# Editing a nanobody against a bacterial DUF6894 protein

An arginine on a β-strand, just ahead of a short helix, is the most distinctive residue of this site on a bacterial DUF6894 domain-containing protein. The binder was a 124-residue nanobody, numbered sequentially along its chain. All structures and binding effects described here were computed, and none was measured experimentally.

Target: MPIFFIHSRRGGEIVRDVEGQELPGLEAAQAAATATVRELLADEIKHAKGPTLEAMIIADENGKELMTVRAKDILPEPLK

Starting nanobody: QVQLQESGGGLVQAGESLRLSCAASGGTSSINSMGWFRQAPGKEREFVASINWNGGSPYAMDFVKGRFTISRDNSKNTLYLQMNSLKPEDTAVYYCAAARLSGIVLAEEGYNYWGQGTQVTVSS

Backbone model:
């Protein structure tokens, strides 16, 4: 199975995923990133800390950015 | 089954504007994002801009930012690329593409449907 790297961006800074994740394709990687965005945003509502999650960036093993899941595109309305 | 038809390409002088259109037909309910790619002579096809169906949030690459605007009509069946302040470097075949994935799909392999392309030529 291909390996995808799902990096995160907060406050303009990128936290890189150095381990990667074996997933059957880009659809699965997008679903994994979307689920993670939802989990992290829900946690931020509960704990209200630090710079919020801006996006997750899905890349291949060569570092090619394949897609971006933006947090603002996941939220149905502004929630804190 | 999904079919994409580009139009609006042509020859223009540097500094002029052009609007590309992409009409989508067939099983279009499966489309969650659409985008524009371009391929200049001797270069690989490159991502230009995309828009997703979640609120129509556009994204454009830095090399066209402020000059190109991606949009779609209320019916979601026609994608537009408004190209302003055109430069000779913008000369390329422009391709419309559609994806079942949502979000900002940068890579060609994330797109499921492609048009045949429309030529844009910008003379100096």
């Amino acid at each position: 199975m291909p390996i995808f790297f799902i990096h995160s961006r907060r406050g303009g800074e990128i936290v890189r995923d150095v381990e990667g994740q074996e997933l059957p394709g880009l659809e699965a990687a997008q679903a994994a990133a979307t689920a993670t965005v939802r989990e992290l945003l829900a946690d931020e509502i509960k704990h209200a800390k630090g710079p919020t999650l801006e996006a997750m960036i899905i890349a291949d093993e060569n570092g090619k950015e394949l897609m971006t899941v933006r947090a603002k595109d996941i939220l149905p309305e502004p929630l804190k | 089954q999904v079919q994409l038809q580009e139009s609006g390409g042509g020859l223009v002088q540097a500094g002029e504007s052009l609007r590309l259109s992409c009409a989508a037909s067939g099983g279009t309910s499966s489309i969650n994002s659409m985008g524009w790619f371009r391929q200049a002579p001797g270069k690989e096809r490159e991502f230009v801009a995309s828009i997703n169906w979640n609120g129509g949030s556009p994204y454009a690459m830095d090399f066209v930012k402020g000059r190109f605007t991606i949009s779609r009509d209320n019916s979601k069946n026609t994608l537009y690329l408004q190209m302003n302040s055109l430069k000779p470097e913008d000369t390329a075949v422009y391709y419309c593409a559609a994806a079942r994935l949502s979000g900002i799909v940068l890579a060609e392999e994330g797109y499921n449907y492609w048009g045949q392309g429309t030529q844009v030529t910008v003379s100096s």

In the starting model, the binder's CDR3 ran along the target strand from Leu66 to Arg70, pairing backbones with it through Ile104, Leu106 and Ala107. Binder Leu101 and Ser102 met the target helix carrying Gln30, while Asn52 and Ser57 in CDR2 hydrogen-bonded to target Asp73. Each variant was made from the current lead, initially this starting design, and compared with it.

## 1. L101D/S102R

Computed binding went down sharply with L101D/S102R. Binder Leu101 had rested against target Leu26, Glu27 and Gln30, and Ser102 had hydrogen-bonded to Gln30. The variant could not be placed reliably, but trading a leucine for a carboxylate near Glu27 plausibly cost packing and added repulsion.

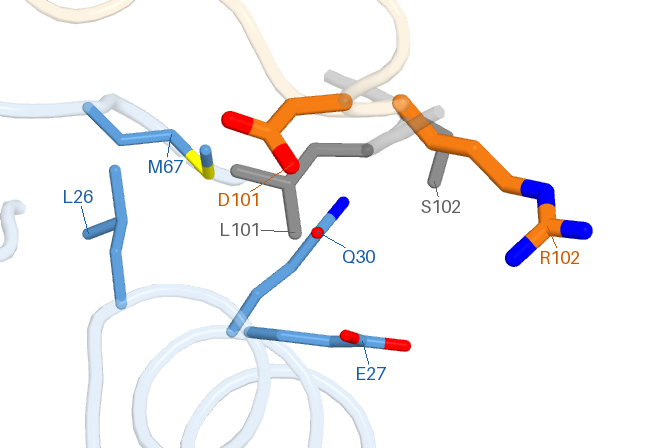
L101D/S102R beside target Leu26, Glu27, Gln30 and Met67, with old side chains gray, new ones orange and target residues blue. Here and below, any dashes link polar atoms that lie close in one sampled model; the description keeps to bonds found in a majority of the models.

## 2. I104R/G110V

I104R/G110V was predicted to destabilize the complex greatly. Binder Ile104 had lain against target Arg70, whereas Gly110 only grazed target Leu26. No dependable pose emerged, though a second positive charge beside Arg70 may have been unfavorable.

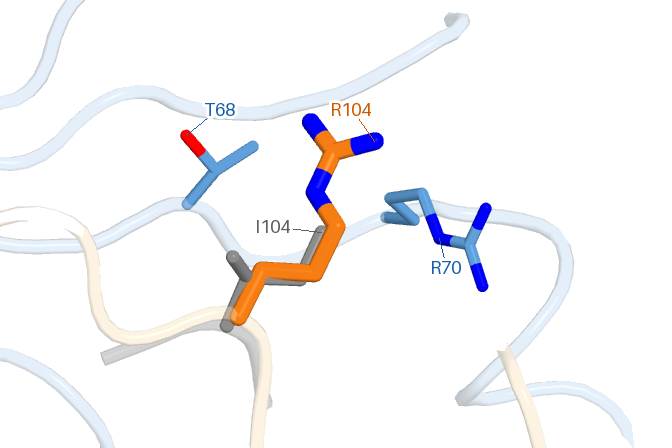
I104R with target Thr68 and Arg70.

## 3. P58N/I104T

With P58N/I104T, computed binding went down. Binder Pro58 had brushed target Arg70, and Ile104 had covered part of it. The new pose was uncertain; both edits put polar groups where hydrocarbon had faced the arginine.

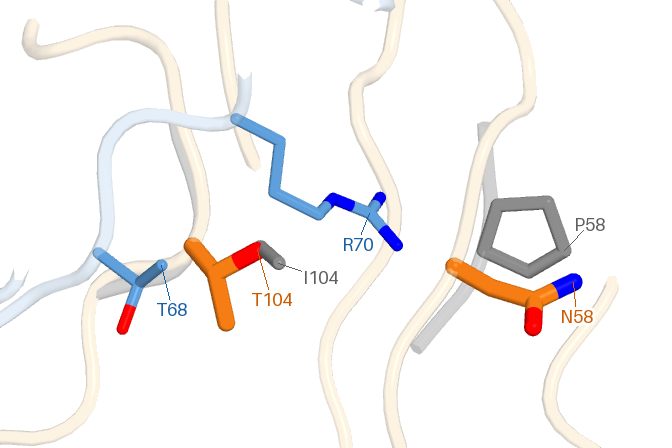
I104T and P58N near target Thr68 and Arg70.

## 4. N52W/G103N/E109D

N52W/G103N/E109D brought a steep fall in computed binding. Binder Asn52 had hydrogen-bonded to target Asp73, Gly103 had skimmed target Met67 and Thr68, and Glu109 had formed a salt bridge with target Lys64. Crowding at the first two positions or shorter reach at the third could have contributed, but no trustworthy pose was available to decide.

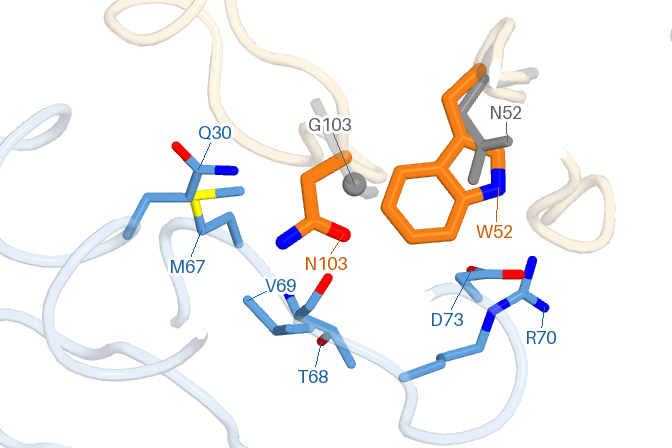
G103N and N52W, laid onto the earlier design's pose, with target Gln30, Met67 to Arg70 and Asp73.

## 5. L101S/S102I

The L101S/S102I pair was predicted to destabilize the complex, and its placement was uncertain. Serine offered little of the nonpolar surface that binder Leu101 had presented to the target helix. Isoleucine, in turn, lacked the hydroxyl with which binder Ser102 had bonded to target Gln30.

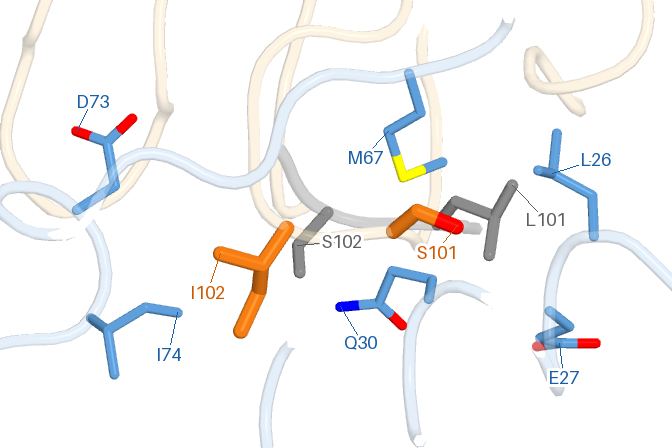
L101S/S102I among target Leu26, Glu27, Gln30, Met67, Asp73 and Ile74.

## 6. S57A/I104T

Computed binding went down for S57A/I104T. Binder Ala57 gave up the serine's hydrogen bond to target Asp73 and bonded to target Arg70 through its backbone. Binder Thr104 stayed paired with the backbone of target Thr68 but no longer leaned on Arg70. As in variant 3, this suggested that position 104 needed nonpolar surface, although I104T was never tested alone.

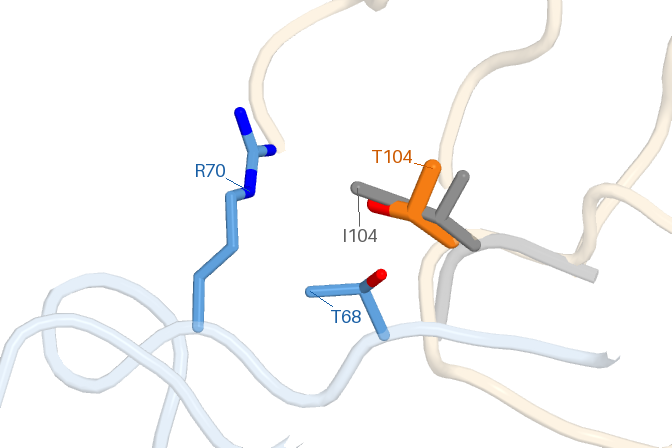
I104T next to target Thr68 and Arg70.

## 7. L106V/G110M

L106V/G110M also sent computed binding down. Binder Leu106 had lain against target Glu65 while pairing backbones with Leu66. Valine may have been too short for that surface, or methionine too large for the place of binder Gly110 near target Leu26; the pose was too uncertain to tell.

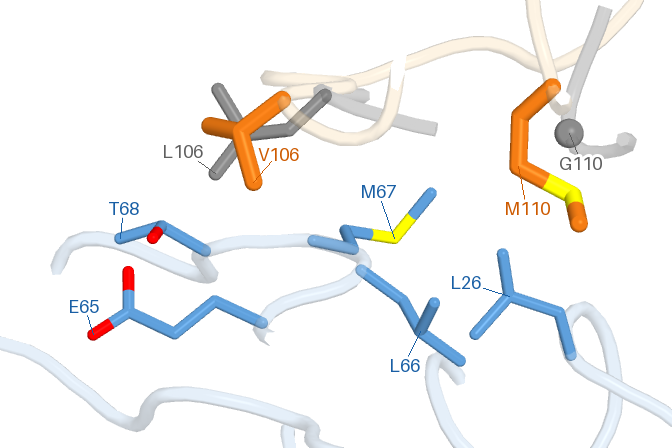
L106V/G110M with target Leu26 and Glu65 to Thr68.

## 8. G55Y/S102L

G55Y/S102L was predicted to stabilize the complex and became the current lead. Binder position 55, previously without steady contact, now brushed target Asp73 and Leu75. Binder Leu102 exchanged the serine's hydrogen bonds to target Gln30 for light contact with Gln30, Met67, Val69, Asp73 and Ile74. The salt bridge from binder Glu109 to target Lys64 disappeared, so broader coverage of a partly nonpolar surface apparently outweighed the lost polar bonds.

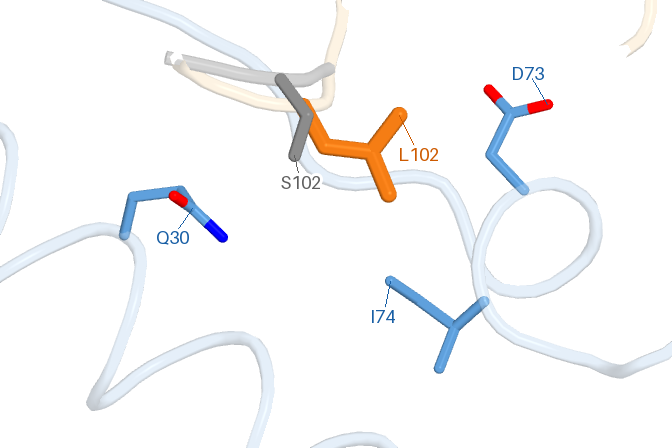
S102L with target Gln30, Asp73 and Ile74.

## 9. I104V/A107L

Computed binding went up with I104V/A107L, and both edits were carried forward. Binder Val104 kept the backbone bond to target Thr68 and the contact with Arg70, though it no longer packed against Thr68. Binder Leu107 preserved the alanine's interactions with target Leu66 using a larger nonpolar side chain.

In the binder's CDR2, Tyr55 settled against target Asp73, Ser57 met Lys72, and the Pro58 backbone bonded to Arg70. Some of the benefit may therefore have been indirect.

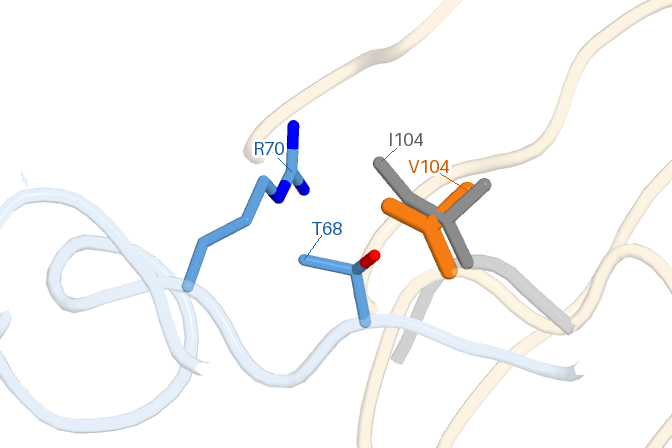
I104V beside target Thr68 and Arg70.

## 10. S57A/V105P/L107I

S57A/V105P/L107I was predicted to stabilize the complex and replaced the current lead. Binder Ala57 lost the serine's hydrogen bond to the target Lys72 backbone, but still touched Lys72 and bonded to Arg70. Binder Pro105 retained contact with target Met67 and may have stiffened CDR3. Binder Ile107 stayed against target Leu66 without the earlier backbone bond.

Elsewhere, binder Tyr59 reached target Arg70, binder Leu106 reached Met67, and binder Leu102 shifted from Asp73 to Ile74. S57A had also appeared in variant 6, so its effect may have depended on the accompanying residues.

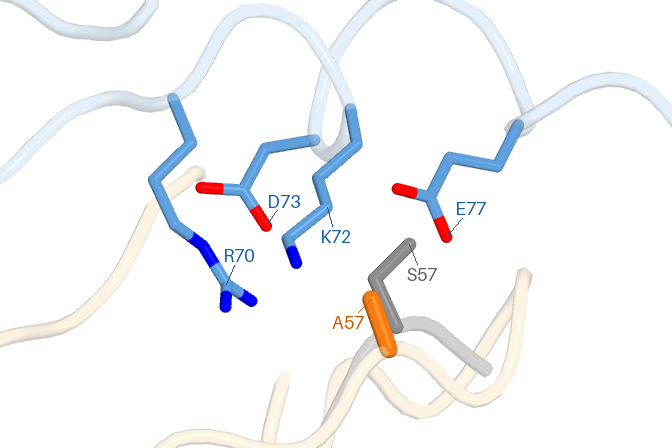
S57A near target Arg70, Lys72, Asp73 and Glu77.

## 11. N52D/L106V/I107R

A large drop in computed binding followed N52D/L106V/I107R, which had no reliable pose. Aspartate put a negative charge where binder Asn52 had bonded to target Asp73. Valine shortened the binder side chain spanning target Glu65 to Met67, and arginine brought charge to the nonpolar contact with Leu66. Any of these could have hurt.

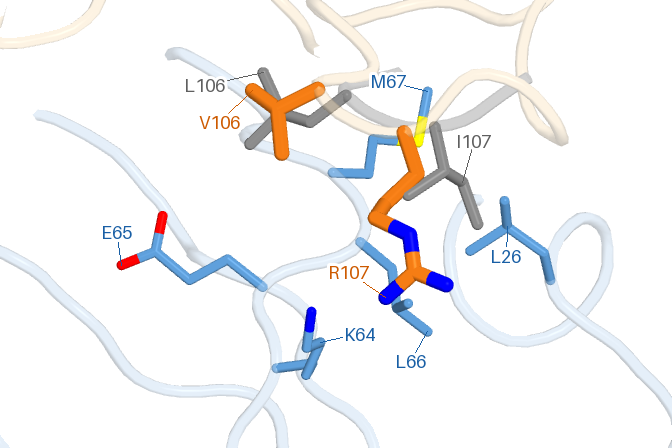
L106V/I107R with target Leu26 and Lys64 to Met67.

## 12. S33A/A99S/L106F

With S33A/A99S/L106F, computed binding went up, giving a new current lead. Binder positions 33 and 99 had no steady target contact before or after. Binder Phe106 kept the leucine's backbone bond to target Leu66 and extended its coverage of Glu65, Leu66 and Met67 to Thr68. Binder Ile107 also reached target Leu26. The broad ring lying along the strand was the likeliest cause, though it was not isolated.

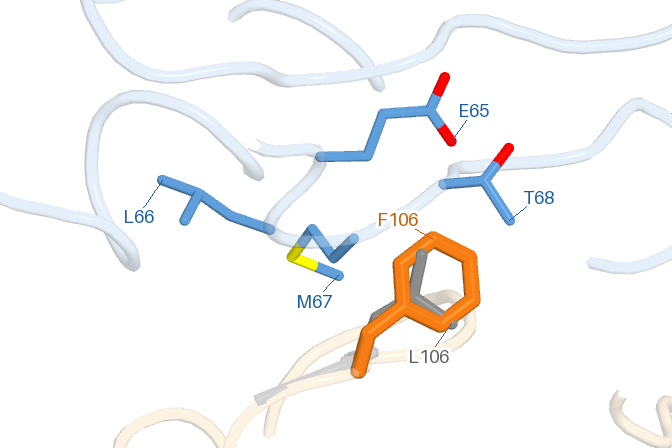
L106F along target Glu65, Leu66, Met67 and Thr68.

## 13. A57G/L101N/F106V

A57G/L101N/F106V was predicted to destabilize the complex severely. The edits removed the binder's methyl group against target Lys72, its leucine between the target helix and Met67, and its ring along the strand. Lost nonpolar contact was a plausible cause, although the variant's position remained unresolved.

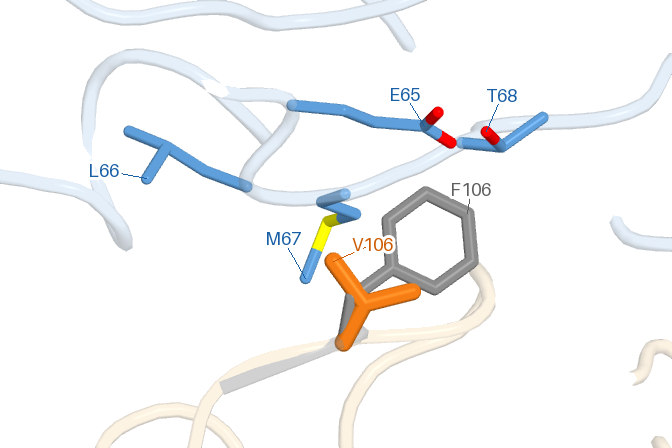
F106V with target Glu65, Leu66, Met67 and Thr68.

## 14. A57P/L102D

Computed binding went far down with A57P/L102D. Binder Pro57 kept the alanine's contacts and added packing against target Arg70. Binder Asp102 lost the backbone bond to target Gln30 and sat against Gln30 and Ile74, probably a costly place to bury a charge. Binder Pro58 and Val104 both lost their hold on Arg70, while Tyr55 moved from target Asp73 to Glu77.

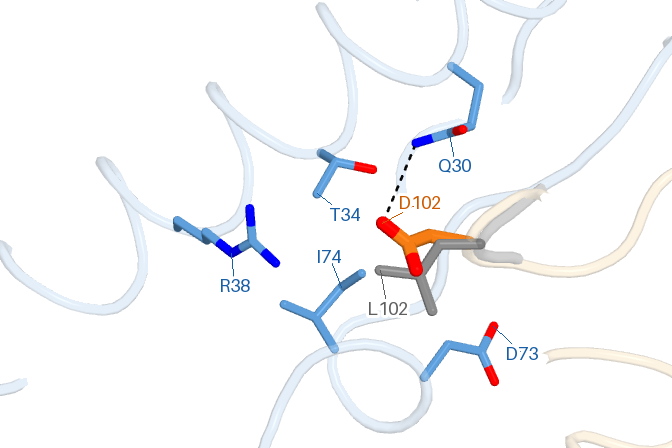
L102D among target Gln30, Thr34, Arg38, Asp73 and Ile74.

## 15. P58G/L101A/L102S

For P58G/L101A/L102S, the predicted destabilization was large, and no credible pose was found. Shrinking both binder leucines presumably uncovered the target surface around Leu26, Met67 and Ile74. Glycine may also have loosened the binder backbone that bonded to target Arg70.

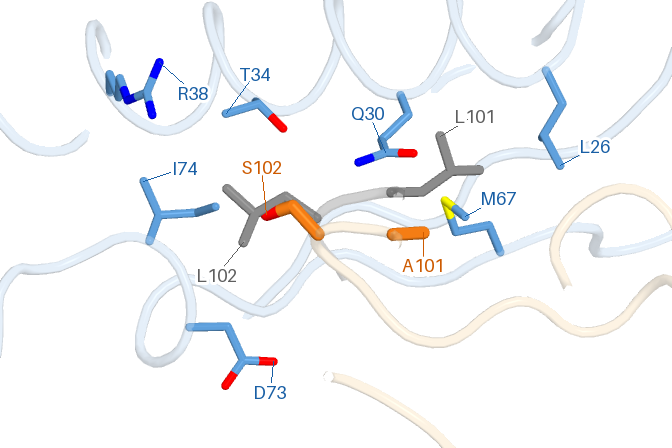
L102S and L101A with target Leu26, Gln30, Thr34, Arg38, Met67, Asp73 and Ile74.

## 16. Y55W/P58Y

Y55W/P58Y drove computed binding down steeply. Binder Tyr55 had covered target Asp73, Leu75 and Pro76; tryptophan instead lay against Lys72 and Lys80 and bonded to the Lys72 backbone. Binder Tyr58 made no steady contact, and the backbone bonds from binder positions 57 and 58 to target Arg70 vanished, as did that from Leu102 to target Gln30. New contacts from binder Tyr59 to target Thr68 and from Glu109 to target Leu26 apparently did not compensate.

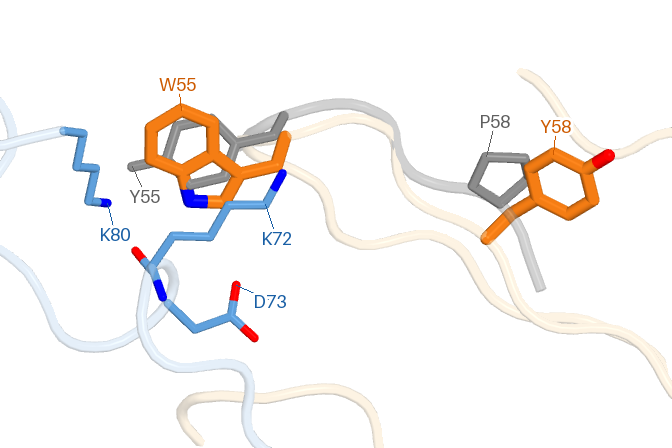
Y55W/P58Y near target Lys72, Asp73 and Lys80, with the old binder laid onto the new pose.

## 17. Y55V/P58R/F106A

Y55V/P58R/F106A was predicted to destabilize the complex strongly. It removed the binder's rings from the target Leu75 loop and from the strand, and introduced a positive charge where Pro58 had bonded to target Arg70. Without a reliable pose, these possible causes could not be separated.

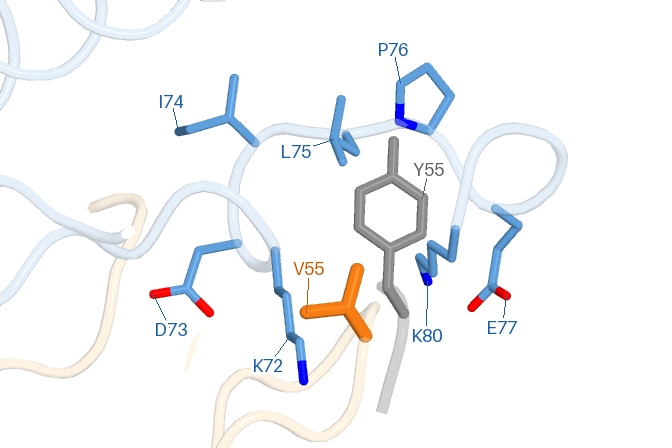
Y55V with target Lys72 to Glu77 and Lys80.

## 18. N52Q/Y55I

Computed binding went down with N52Q/Y55I. The longer binder Gln52 only skimmed target Arg70 and Asp73, losing the asparagine's hydrogen bond. Binder Ile55 grazed target Lys72 and Glu77 instead of covering the tyrosine's patch. Binder Val104 also left Arg70, although Glu109 gained contact with target Leu26. Side-chain length and shape thus seemed to matter in CDR2.

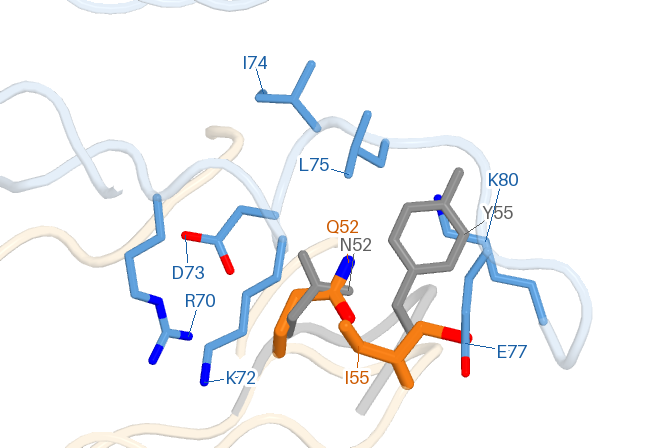
Y55I and N52Q with target Arg70, Lys72 to Leu75, Glu77 and Lys80.

## 19. L101Y/L102T/V104M

L101Y/L102T/V104M produced a large fall in computed binding and could not be positioned with confidence. Tyrosine may have crowded the target helix at binder position 101, while threonine offered target Ile74 less nonpolar surface than Leu102 had. Flexible methionine may have suited target Thr68 and Arg70 less well than compact Val104.

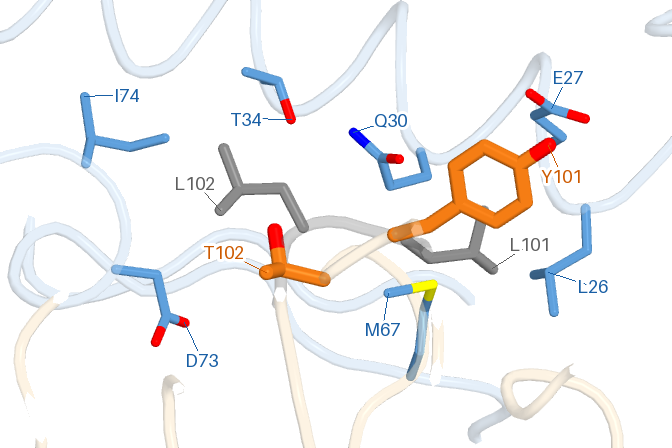
L102T and L101Y, laid onto the earlier design's pose, with target Leu26, Glu27, Gln30, Thr34, Met67, Asp73 and Ile74.

## The final design and what the target wants

Variant 12 was the best overall, with a confidently modelled interface and computed binding far above that of the start. It carried S33A/G55Y/S57A/A99S/S102L/I104V/V105P/L106F/A107I.

Final nanobody: QVQLQESGGGLVQAGESLRLSCAASGGTSSINAMGWFRQAPGKEREFVASINWNYGAPYAMDFVKGRFTISRDNSKNTLYLQMNSLKPEDTAVYYCAASRLLGVPFIEEGYNYWGQGTQVTVSS

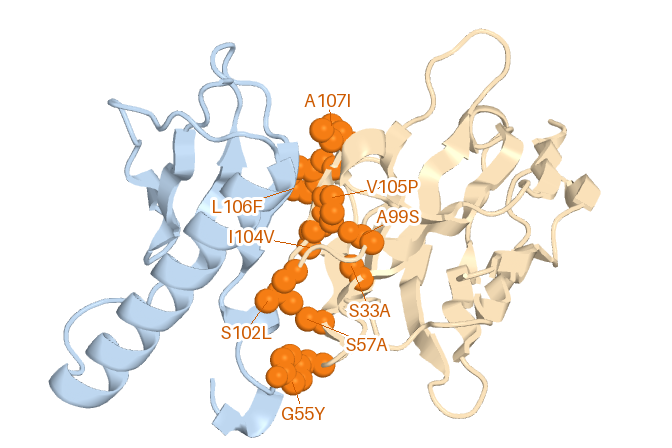
The whole final complex, with the target pale blue, the binder pale orange and side chains that differ from the start as orange spheres.

Because edits always came in groups, preferences at single positions remain inferences. The predictions favor a nonpolar CDR3 whose backbone pairs with target Thr68 and Leu66 through binder positions 104 and 106. They favor a compact aliphatic residue at 104 against target Arg70, proline at 105 against Met67, a broad ring at 106 along the strand, and a branched aliphatic residue at 107 against Leu66 and Leu26. Leucines suit binder positions 101 and 102, covering the target's Gln30 helix, Met67 and Ile74.

In CDR2, the predictions favor Asn52 bonding to target Asp73, Tyr55 covering target Asp73, Leu75 and Pro76, and Ala57 and Pro58 presenting their backbones to target Arg70. They disfavor variants that put charge at binder positions 52, 58, 101, 102, 104 or 107, shrink 101 or 106, or displace CDR2 from Arg70.